Antibody variants against a CDI immunity protein domain-containing protein

The surface covered by this antibody Fv lay across loops, strands and short stretches of helix on its target, a CDI immunity protein domain-containing protein from Bacillales. It was rich in glutamates, with small polar and aromatic side chains among them. All structures and binding outcomes described here were predicted by computation, and none came from an experiment.

Target sequence: MLIDKQPVIQDFFSFLKSDLLDVLECLSNGEPWQDHMMGYELPEHSEENEFKEGIMIFINTSSYNEIIMKSTDFYDCLKEICVEFIGENPEQKDQVNLLIDKIKVVLNL

Starting design: VH: EVQLVESGGGLVQPGGSLRLSCAASGFTFSYYRMNWVRQAPGKGLEWVSWITNSKNDTYYADSVKGRFTISRDNAKNSLSLQMNSLRDEDTAVYYCARDFRPGNPGSAKVWGQGTTVTVSS VL: DIQMTQSPSSVSASVGDRVTITCRASQGIIYNLAWYQQKPGKAPKFLIYAASKLASGVPSRFSGSGSGTDFTLTISSLQPEDFATYYCLQNATDTPTFGGGTKVEIK

Predicted starting complex, target first:
């Protein structure tokens, strides 16, 4: 559950919600994503050995923070934010659910 | 492994044009932002231009705006710099550079060996 | 564009010395600063990102610090392979800019 995660993870997914559809589209295509403040890369995107162990996320607000997440934990946190987004944008439910199903395949889950 | 190879440098007259190319291999080119960085003889480094992994967003140093055009062909794993209206101060070694990881500009980790452009009358 | 003022322009030092290089931004850039090393005839080598994070494979004698406008690269004990020119780069904006460079020379 997102609330039980480290602050950097909670902040990442909280801020992600404003760009959620773009992020889901990139993830569903197996592509990296970022904006000026934050981003992620999948294990196959990284050339650094420690970053190949999972999904690297980063956020740069008042300080720069990065962490590597297990794909299962990343996916579970992503689903939580998707539920919140659907609650605020119910017309997007089918699109979000379609993208989440694609992402499950991309992440080999 | 990961390589960048610049080509297209040479001698050109002031007011002339030149097109630089950079061939990428050993990585998924379309995932990375790409840069051109130059260094005039005996001088420091100057960032020239960068392009997002999509070719819709391009950025330029003030010194080259309106004269230089960065482009990429993700199907061919190539980056280009079209240089028009060349001036003496454009004389430099031009480096192609790939960012450290997808998305953070100016953190270039992979560099080519450079191609030399000489603008001389 | 953000101007980066790097000092000193050169320093003469001996193996084993502590060397400190500073870089000042014309406006606040938080932690959006990188350091590069360049040896003659070679492409630049990436050292530090986000002001203080060492790139993979960079020796621990290199360290970066600072935030906002004032930044420092420190070499705690200079080695023969560290004689080079060092550049800072701000990447806080869409137009990254380099500092003027600091040449570290053997005394």
């Amino acid at each position: 559950m997102l609330i039980d995660k480290q602050p950097v993870i909670q902040d990442f997914f909280s801020f992600l919600k404003s760009d959620l559809l773009d992020v889901l589209e990139c993830l569903s295509n197996g592509e990296p994503w970022q904006d000026h403040m934050m981003g992620y890369e999948l294990p196959e995107h990284s050339e650094e050995n420690e970053f190949k162990e999972g999904i690297m996320i980063f956020i740069n607000t008042s300080s720069y923070n990065e962490i590597i997440m297990k794909s299962t934990d990343f996916y579970d946190c992503l689903k939580e934010i998707c539920v919140e987004f659907i609650g605020e944008n119910p017309e997007q439910k089918d699109q979000v659910n379609l993208l989440i199903d694609k992402i499950k395949v991309v992440l080999n889950l | 492994e990961v390589q960048l190879v610049e080509s297209g440098g040479g001698l050109v007259q002031p007011g002339g044009s030149l097109r630089l190319s950079c061939a990428a291999s050993g990585f998924t080119f379309s995932y990375y932002r790409m840069n051109w960085v130059r260094q005039a003889p005996g001088k420091g480094l100057e960032w020239v231009s960068w392009i997002t992994n999509s070719k819709n967003d391009t950025y330029y140093a003030d010194s080259v705006k309106g004269r230089f055009t960065i482009s990429r062909d993700n199907a061919k794993n190539s980056l280009s710099l079209q240089m028009n209206s060349l001036r003496d101060e454009d004389t430099a070694v031009y480096y192609c550079a790939r960012d450290f990881r997808p998305g953070n500009p100016g953190s270039a980790k992979v560099w080519g060996q450079g191609t030399t452009v000489t603008v001389s009358s | 564009d953000i101007q980066m003022t790097q000092s000193p322009s050169s320093v003469s030092a001996s193996v084993g010395d502590r060397v400190t290089i500073t870089c000042r931004a014309s406006q606040g850039i938080i932690y959006n600063l990188a350091w590069y090393q360049q040896k003659p005839g070679k492409a630049p080598k990436f050292l530090i990102y986000a002001a203080s994070k060492l790139a993979s494979g960079v020796p621990s004698r290199f360290s970066g610090s600072g935030s906002g406008t004032d930044f420092t690269l420190t070499i705690s004990s200079l080695q023969p392979e560290d004689f080079a020119t060092y550049y800072c780069l701000q990447n806080a904006t869409d137009t990254p800019t380099f500092g003027g460079g600091t040449k570290v020379e053997i005394k």

Residues are numbered sequentially along each chain, not by an antibody scheme. At the start, heavy Y31 in CDR-H1 rested on target E31, P32 and H45. In CDR-H3, heavy R98 and K109 formed salt bridges with target E47 and E48 respectively, and heavy R101 lay against target E41. The light chain covered target S62, S63, Y64 and E66, and also reached target E48. A script chose the edits, applying each set to the running best.

Candidate 1 was heavy Y31T + heavy F100N. The tyrosine had covered target E31, P32 and H45, while the phenylalanine only grazed target E48. The candidate underperformed the starting design in silico. It could not be placed reliably on the target, so its contacts were unknown. Losing broad aromatic surfaces was a plausible cost, though the edits could not be judged separately.

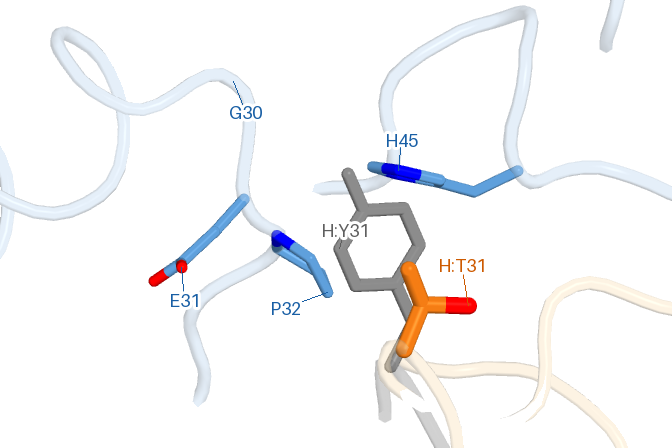
Heavy Y31T near target E31, P32 and H45, with the old side chain gray, the new one orange and target residues blue. Each close-up shows one of several predicted models, with close polar atoms joined by dashes; the discussion ignores those that don't recur across predictions.

Candidate 2, heavy R33Y + light N32Y, put tyrosines where the arginine had brushed target Q34 and the asparagine had brushed target N60. The modelled interaction got weaker. No dependable pose emerged, which left crowding by either new ring as only a guess.

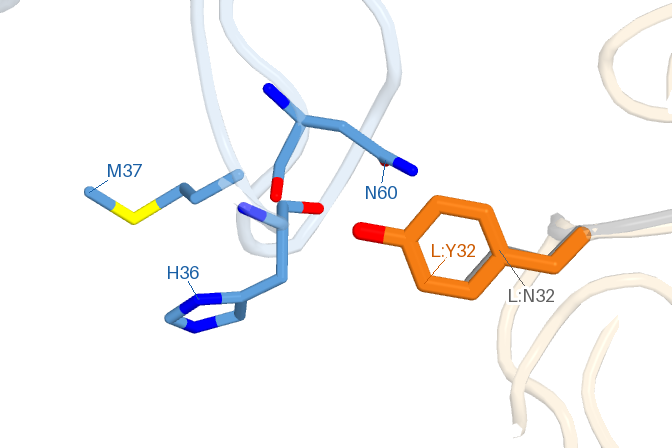
Light N32Y, overlaid on the earlier design's pose, near target H36, M37 and N60.

Candidate 3 combined heavy R33T + light Y31T. Heavy R33 had been at the edge of target Q34, and light Y31, in CDR-L1, had leaned on target S62 and S63. This pair underperformed the start in silico, and its placement was uncertain. Short, branched threonine may have suited one or both sites poorly.

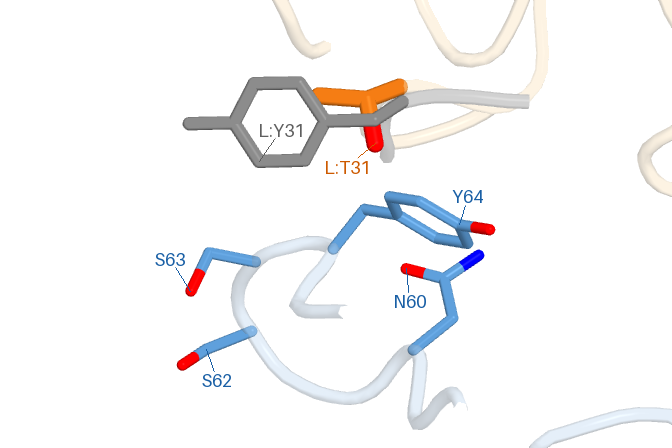
Light Y31T, overlaid on the earlier design's pose, beside target S62, S63 and Y64.

In candidate 4, heavy R98H + light Y31T, the residues replaced were the salt-bridge partner of target E47 and the same tyrosine over target S62 and S63. The result was a weaker modelled interaction, so the start remained the running best. No trustworthy pose was available. Histidine, shorter than arginine and mostly neutral, would be expected to pair less well with a glutamate, but the threonine could also have contributed.

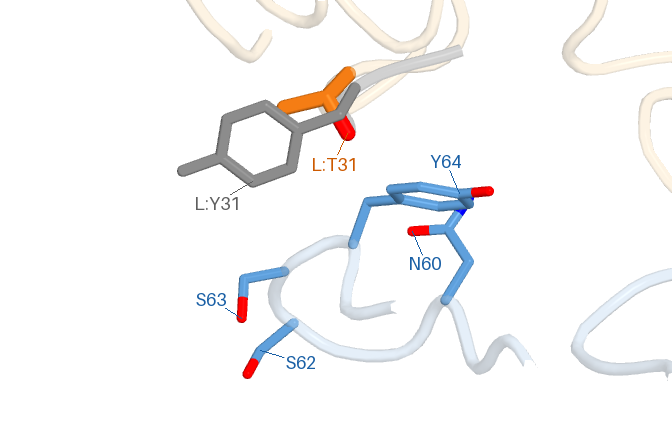
Light Y31T in the earlier design's pose, with target N60, S62, S63 and Y64.

Candidate 5 was heavy F100Y + light Y31N. It added a hydroxyl to the CDR-H3 ring that grazed target E48 and replaced the ring over target S62 and S63 with a small amide. It outperformed the start in silico by a wide margin and became the running best. Heavy Y100 settled against target E48, while light N31 touched target S63 and Y64 and hydrogen bonded to the latter's backbone. Light I30 gained contact with target S62, and light Y49 and K53 packed against target E66. A closer seating of the light chain may have explained the gain, although neither edit was tested alone.

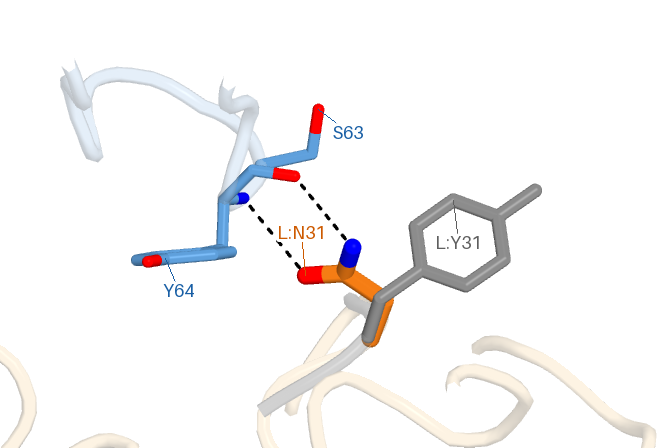
Light Y31N beside target S63 and Y64, with the old binder overlaid on the new pose.

Candidate 6 carried heavy N56G + light K53N. The CDR-H2 asparagine had no lasting target contact, and the CDR-L2 lysine lay against target E66. The modelled interaction was essentially unchanged, and the edits were not kept. Heavy G56 stayed clear of the target, and light N53 only skimmed target Y64 and E66, suggesting that the lysine's contact was dispensable.

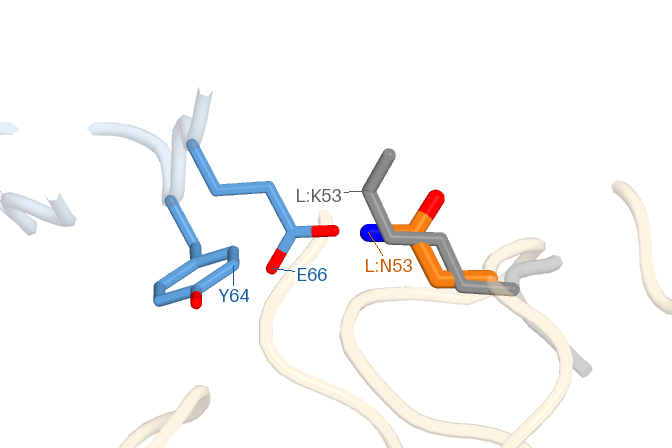
Light K53N near target Y64 and E66.

Candidate 7, light N31H + light K53Q, changed the asparagine bonded to the backbone of target Y64 and the lysine beside target E66. The modelled interaction became much weaker. Light H31 kept the backbone bond and added a hydrogen bond to target N60, and light Q53 lay on target Y64. However, light I30 lost its packing with target S63, as did light Y49 with target E66. Since the lysine had been replaceable before, the bulkier histidine may have unsettled its neighbours, though the glutamine could not be cleared.

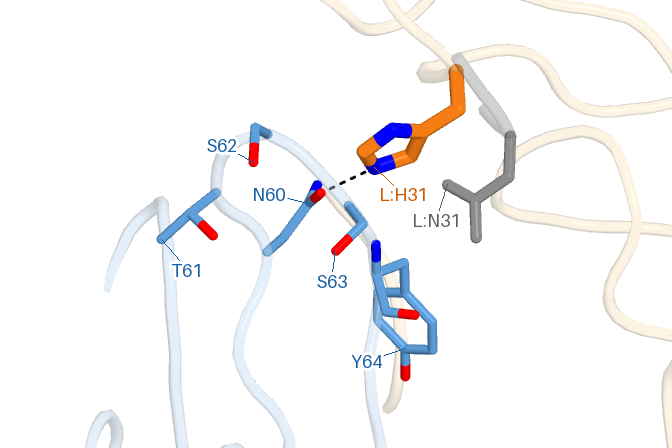
Light N31H along the target stretch from N60 to Y64.

Candidate 8 was heavy S54R + light I30S. The serine, in CDR-H2, had made no regular contact, while the isoleucine sat on target S62 and S63. The candidate outperformed the running best in silico, and both edits were carried forward. Heavy R54 reached target C26 and formed a salt bridge with target E31. Light S30 stayed against target S63 and hydrogen bonded to the backbone of target S62. Either the new charge pair or the better polar match to the serine loop could have helped.

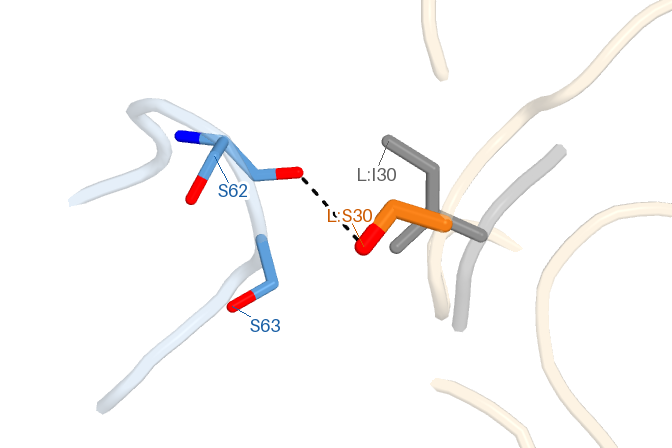
Light I30S beside target S62 and S63.

Candidate 9 introduced heavy Y32N + light S30T. The tyrosine had lightly touched target Q34, H45 and E47, and the serine held the backbone of target S62. In silico it came out about level with the running best, which stayed in place. Heavy N32 had no persistent contact, while light T30 kept the backbone bond and touched target S62 and S63. Either small hydroxyl residue seemed adequate there.

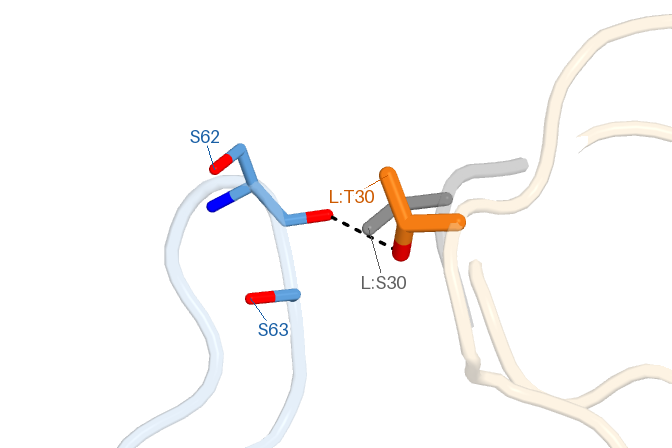
Light S30T beside target S62 and S63.

Candidate 10 was heavy Y100K + light Y49N. Heavy Y100 had rested on target E48, and light Y49, a framework residue, had covered target Y64 and E66 and hydrogen bonded to the latter. The modelled interaction weakened. Heavy K100 merely grazed target E47, light N49 scarcely reached target Y64, and light N31 lost its packing there. A new salt bridge from light K53 to target E66 apparently could not make up for the missing rings.

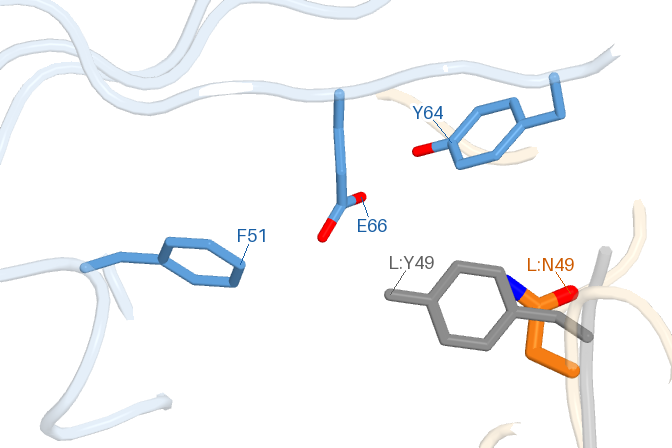
Light Y49N with target F51, Y64 and E66.

Candidate 11 made two CDR-H1 edits, heavy F27Y + heavy Y31K. The phenylalanine had no stable target contact, whereas the tyrosine lay across target E31, P32 and H45. It underperformed heavily in silico. Heavy Y27 remained off the target, and heavy K31 touched target P32 and made a backbone hydrogen bond to target Q34. Heavy P102 and N104 gained contacts with target Q34 and Y64 respectively, but heavy W50 lost its packing with target H36, and heavy R101 with target E41. Removing the ring may have shifted the heavy chain's fit.

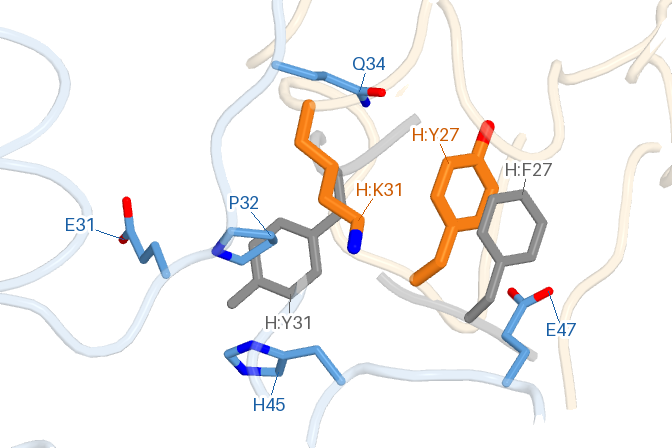
Heavy Y31K + heavy F27Y with target E31, P32, Q34 and H45.

Candidate 12, heavy Y31I + heavy P102I, replaced that same tyrosine and a CDR-H3 proline that just reached target M56. Its modelled interaction was weaker than that of the running best. Heavy I102 packed against target F58 and Y64, but heavy I31 retained only target P32. Heavy R33 lost its packing with target Q34, and heavy R54 lost its hold on target C26 and E31. The losses around the tyrosine's site probably outweighed the new hydrophobic contact.

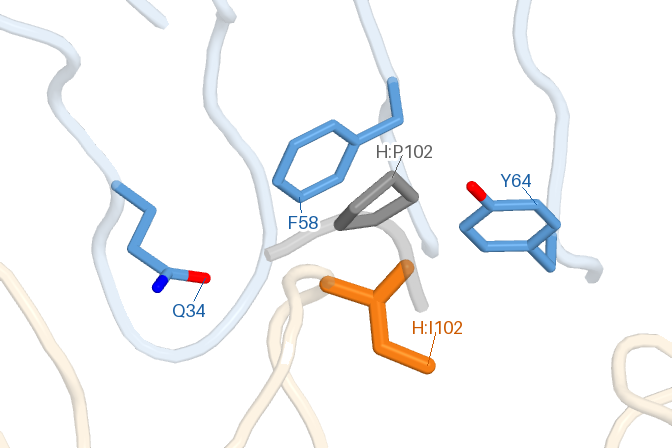
Heavy P102I near target Q34, F58 and Y64, with the old binder overlaid on the new pose.

Candidate 13 was heavy N53L + light N32I. The heavy asparagine had brushed target Q34, and the light one by now hydrogen bonded to target N60. A far weaker modelled interaction followed. Heavy L53 lay on target P32 and Q34, light I32 on target N60, S63 and Y64, and heavy Y59 on target H36. The hydrogen bond was gone, along with the packing of heavy R101 on target E41 and light N31 on target Y64. Added hydrophobic contact seemed a poor substitute for polar pairing.

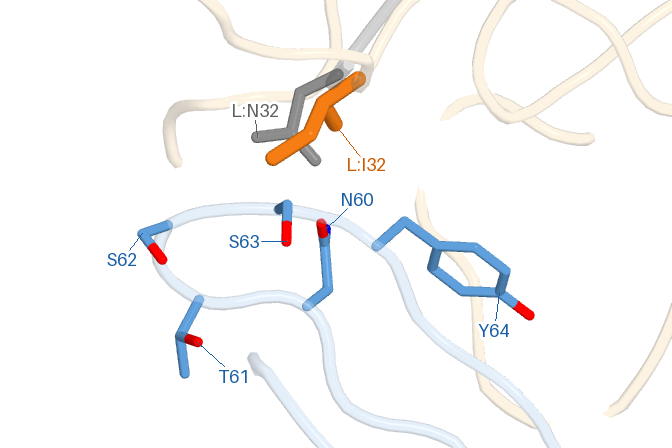
Light N32I near target N60, S63 and Y64.

Candidate 14 paired heavy R101Q + light Y49A. The arginine had formed a salt bridge with target E41, and the tyrosine had engaged target Y64 and E66. The candidate underperformed in silico. Heavy Q101 only skimmed target Q34, F51 and M56, and light A49 had no lasting contact, although light K53 again bridged to target E66. The lost charge pair, the lost ring or both were likely responsible.

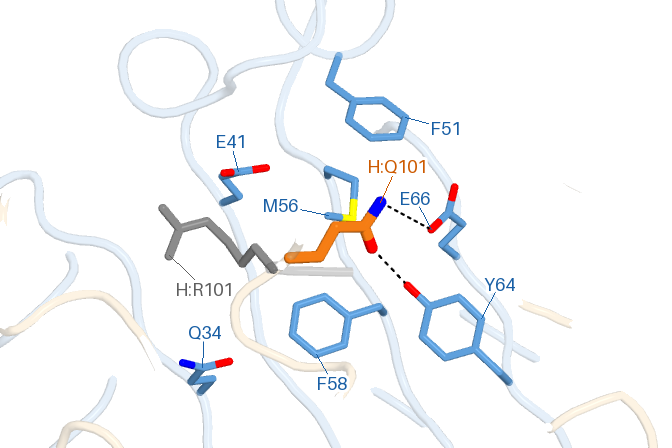
Heavy R101Q among target Q34, E41, F51 and M56.

Candidate 15 was heavy R33F + heavy P102K. The CDR-H1 arginine had rested on target Q34, and the proline had grazed target M56. The modelled interaction got stronger, making this the running best. Heavy F33 spread over target Q34 and D35, heavy K102 only brushed target F58, and a salt bridge between heavy K55 and target D22 disappeared. The ring's broader contact or the lysine's charge near an acidic surface may have helped, but the contacts did not settle the cause.

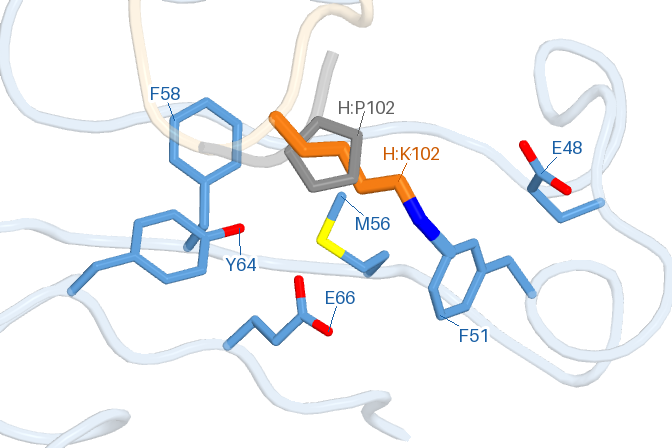
Heavy P102K with target E48, M56, F58 and E66.

Candidate 16, heavy F33S + heavy R54N, replaced the ring over target Q34 and D35 and an arginine that now only skirted target C26 and E31. It underperformed the running best in silico. Both new residues made just glancing contact with target Q34, and heavy Y31 lost its packing with target E31. The shorter side chains probably left this target loop less well covered.

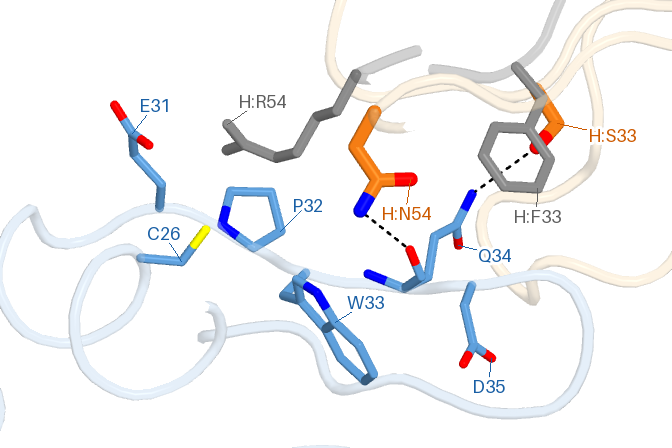
Heavy F33S + heavy R54N near target C26, E31, Q34 and D35.

The best design overall was candidate 15, which far outperformed the start in silico and had a confidently predicted interface. It carried heavy R33F + S54R + F100Y + P102K and light I30S + Y31N.

Final design: VH: EVQLVESGGGLVQPGGSLRLSCAASGFTFSYYFMNWVRQAPGKGLEWVSWITNRKNDTYYADSVKGRFTISRDNAKNSLSLQMNSLRDEDTAVYYCARDYRKGNPGSAKVWGQGTTVTVSS VL: DIQMTQSPSSVSASVGDRVTITCRASQGISNNLAWYQQKPGKAPKFLIYAASKLASGVPSRFSGSGSGTDFTLTISSLQPEDFATYYCLQNATDTPTFGGGTKVEIK

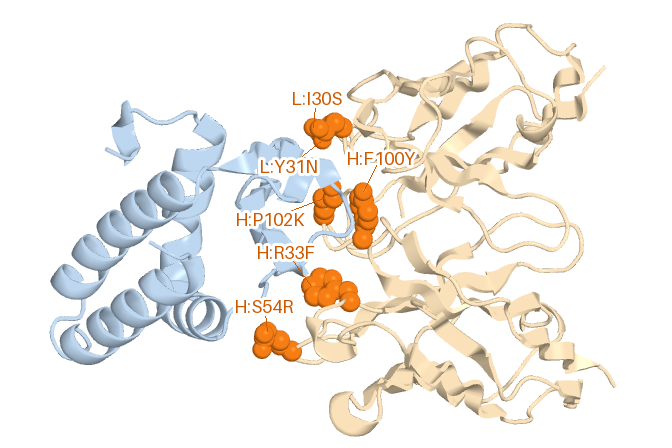
The whole final complex, with the target pale blue, the binder pale orange and side chains that differ from the start as orange spheres.

Because all edits came in pairs, the preferences at single positions remained inferences. In CDR-L1, the predictions favored small polar side chains: serine or threonine at light 30 for the backbone of target S62, asparagine at light 31 for the backbone of target Y64, and asparagine at light 32 for target N60. They favored aromatic rings at heavy Y31 over target E31 and P32, heavy F33 over target Q34 and D35, heavy Y100 against target E48, and light Y49 against target Y64 and E66, with the last two also hydrogen bonding to the glutamates. Heavy R98, R101 and K109 supplied positive partners for target E41, E47 and E48, though heavy K109 was never varied.

Heavy 32, heavy 56 and light 53 each tolerated a substitution. The predictions went against candidates that removed the interface tyrosines at heavy 31, heavy 100 or light 49, gave up the CDR-H3 arginines, or put bulkier or hydrophobic residues in place of the CDR-L1 asparagines. Even on this acidic surface, they did not favor trading a well-seated ring for a lysine.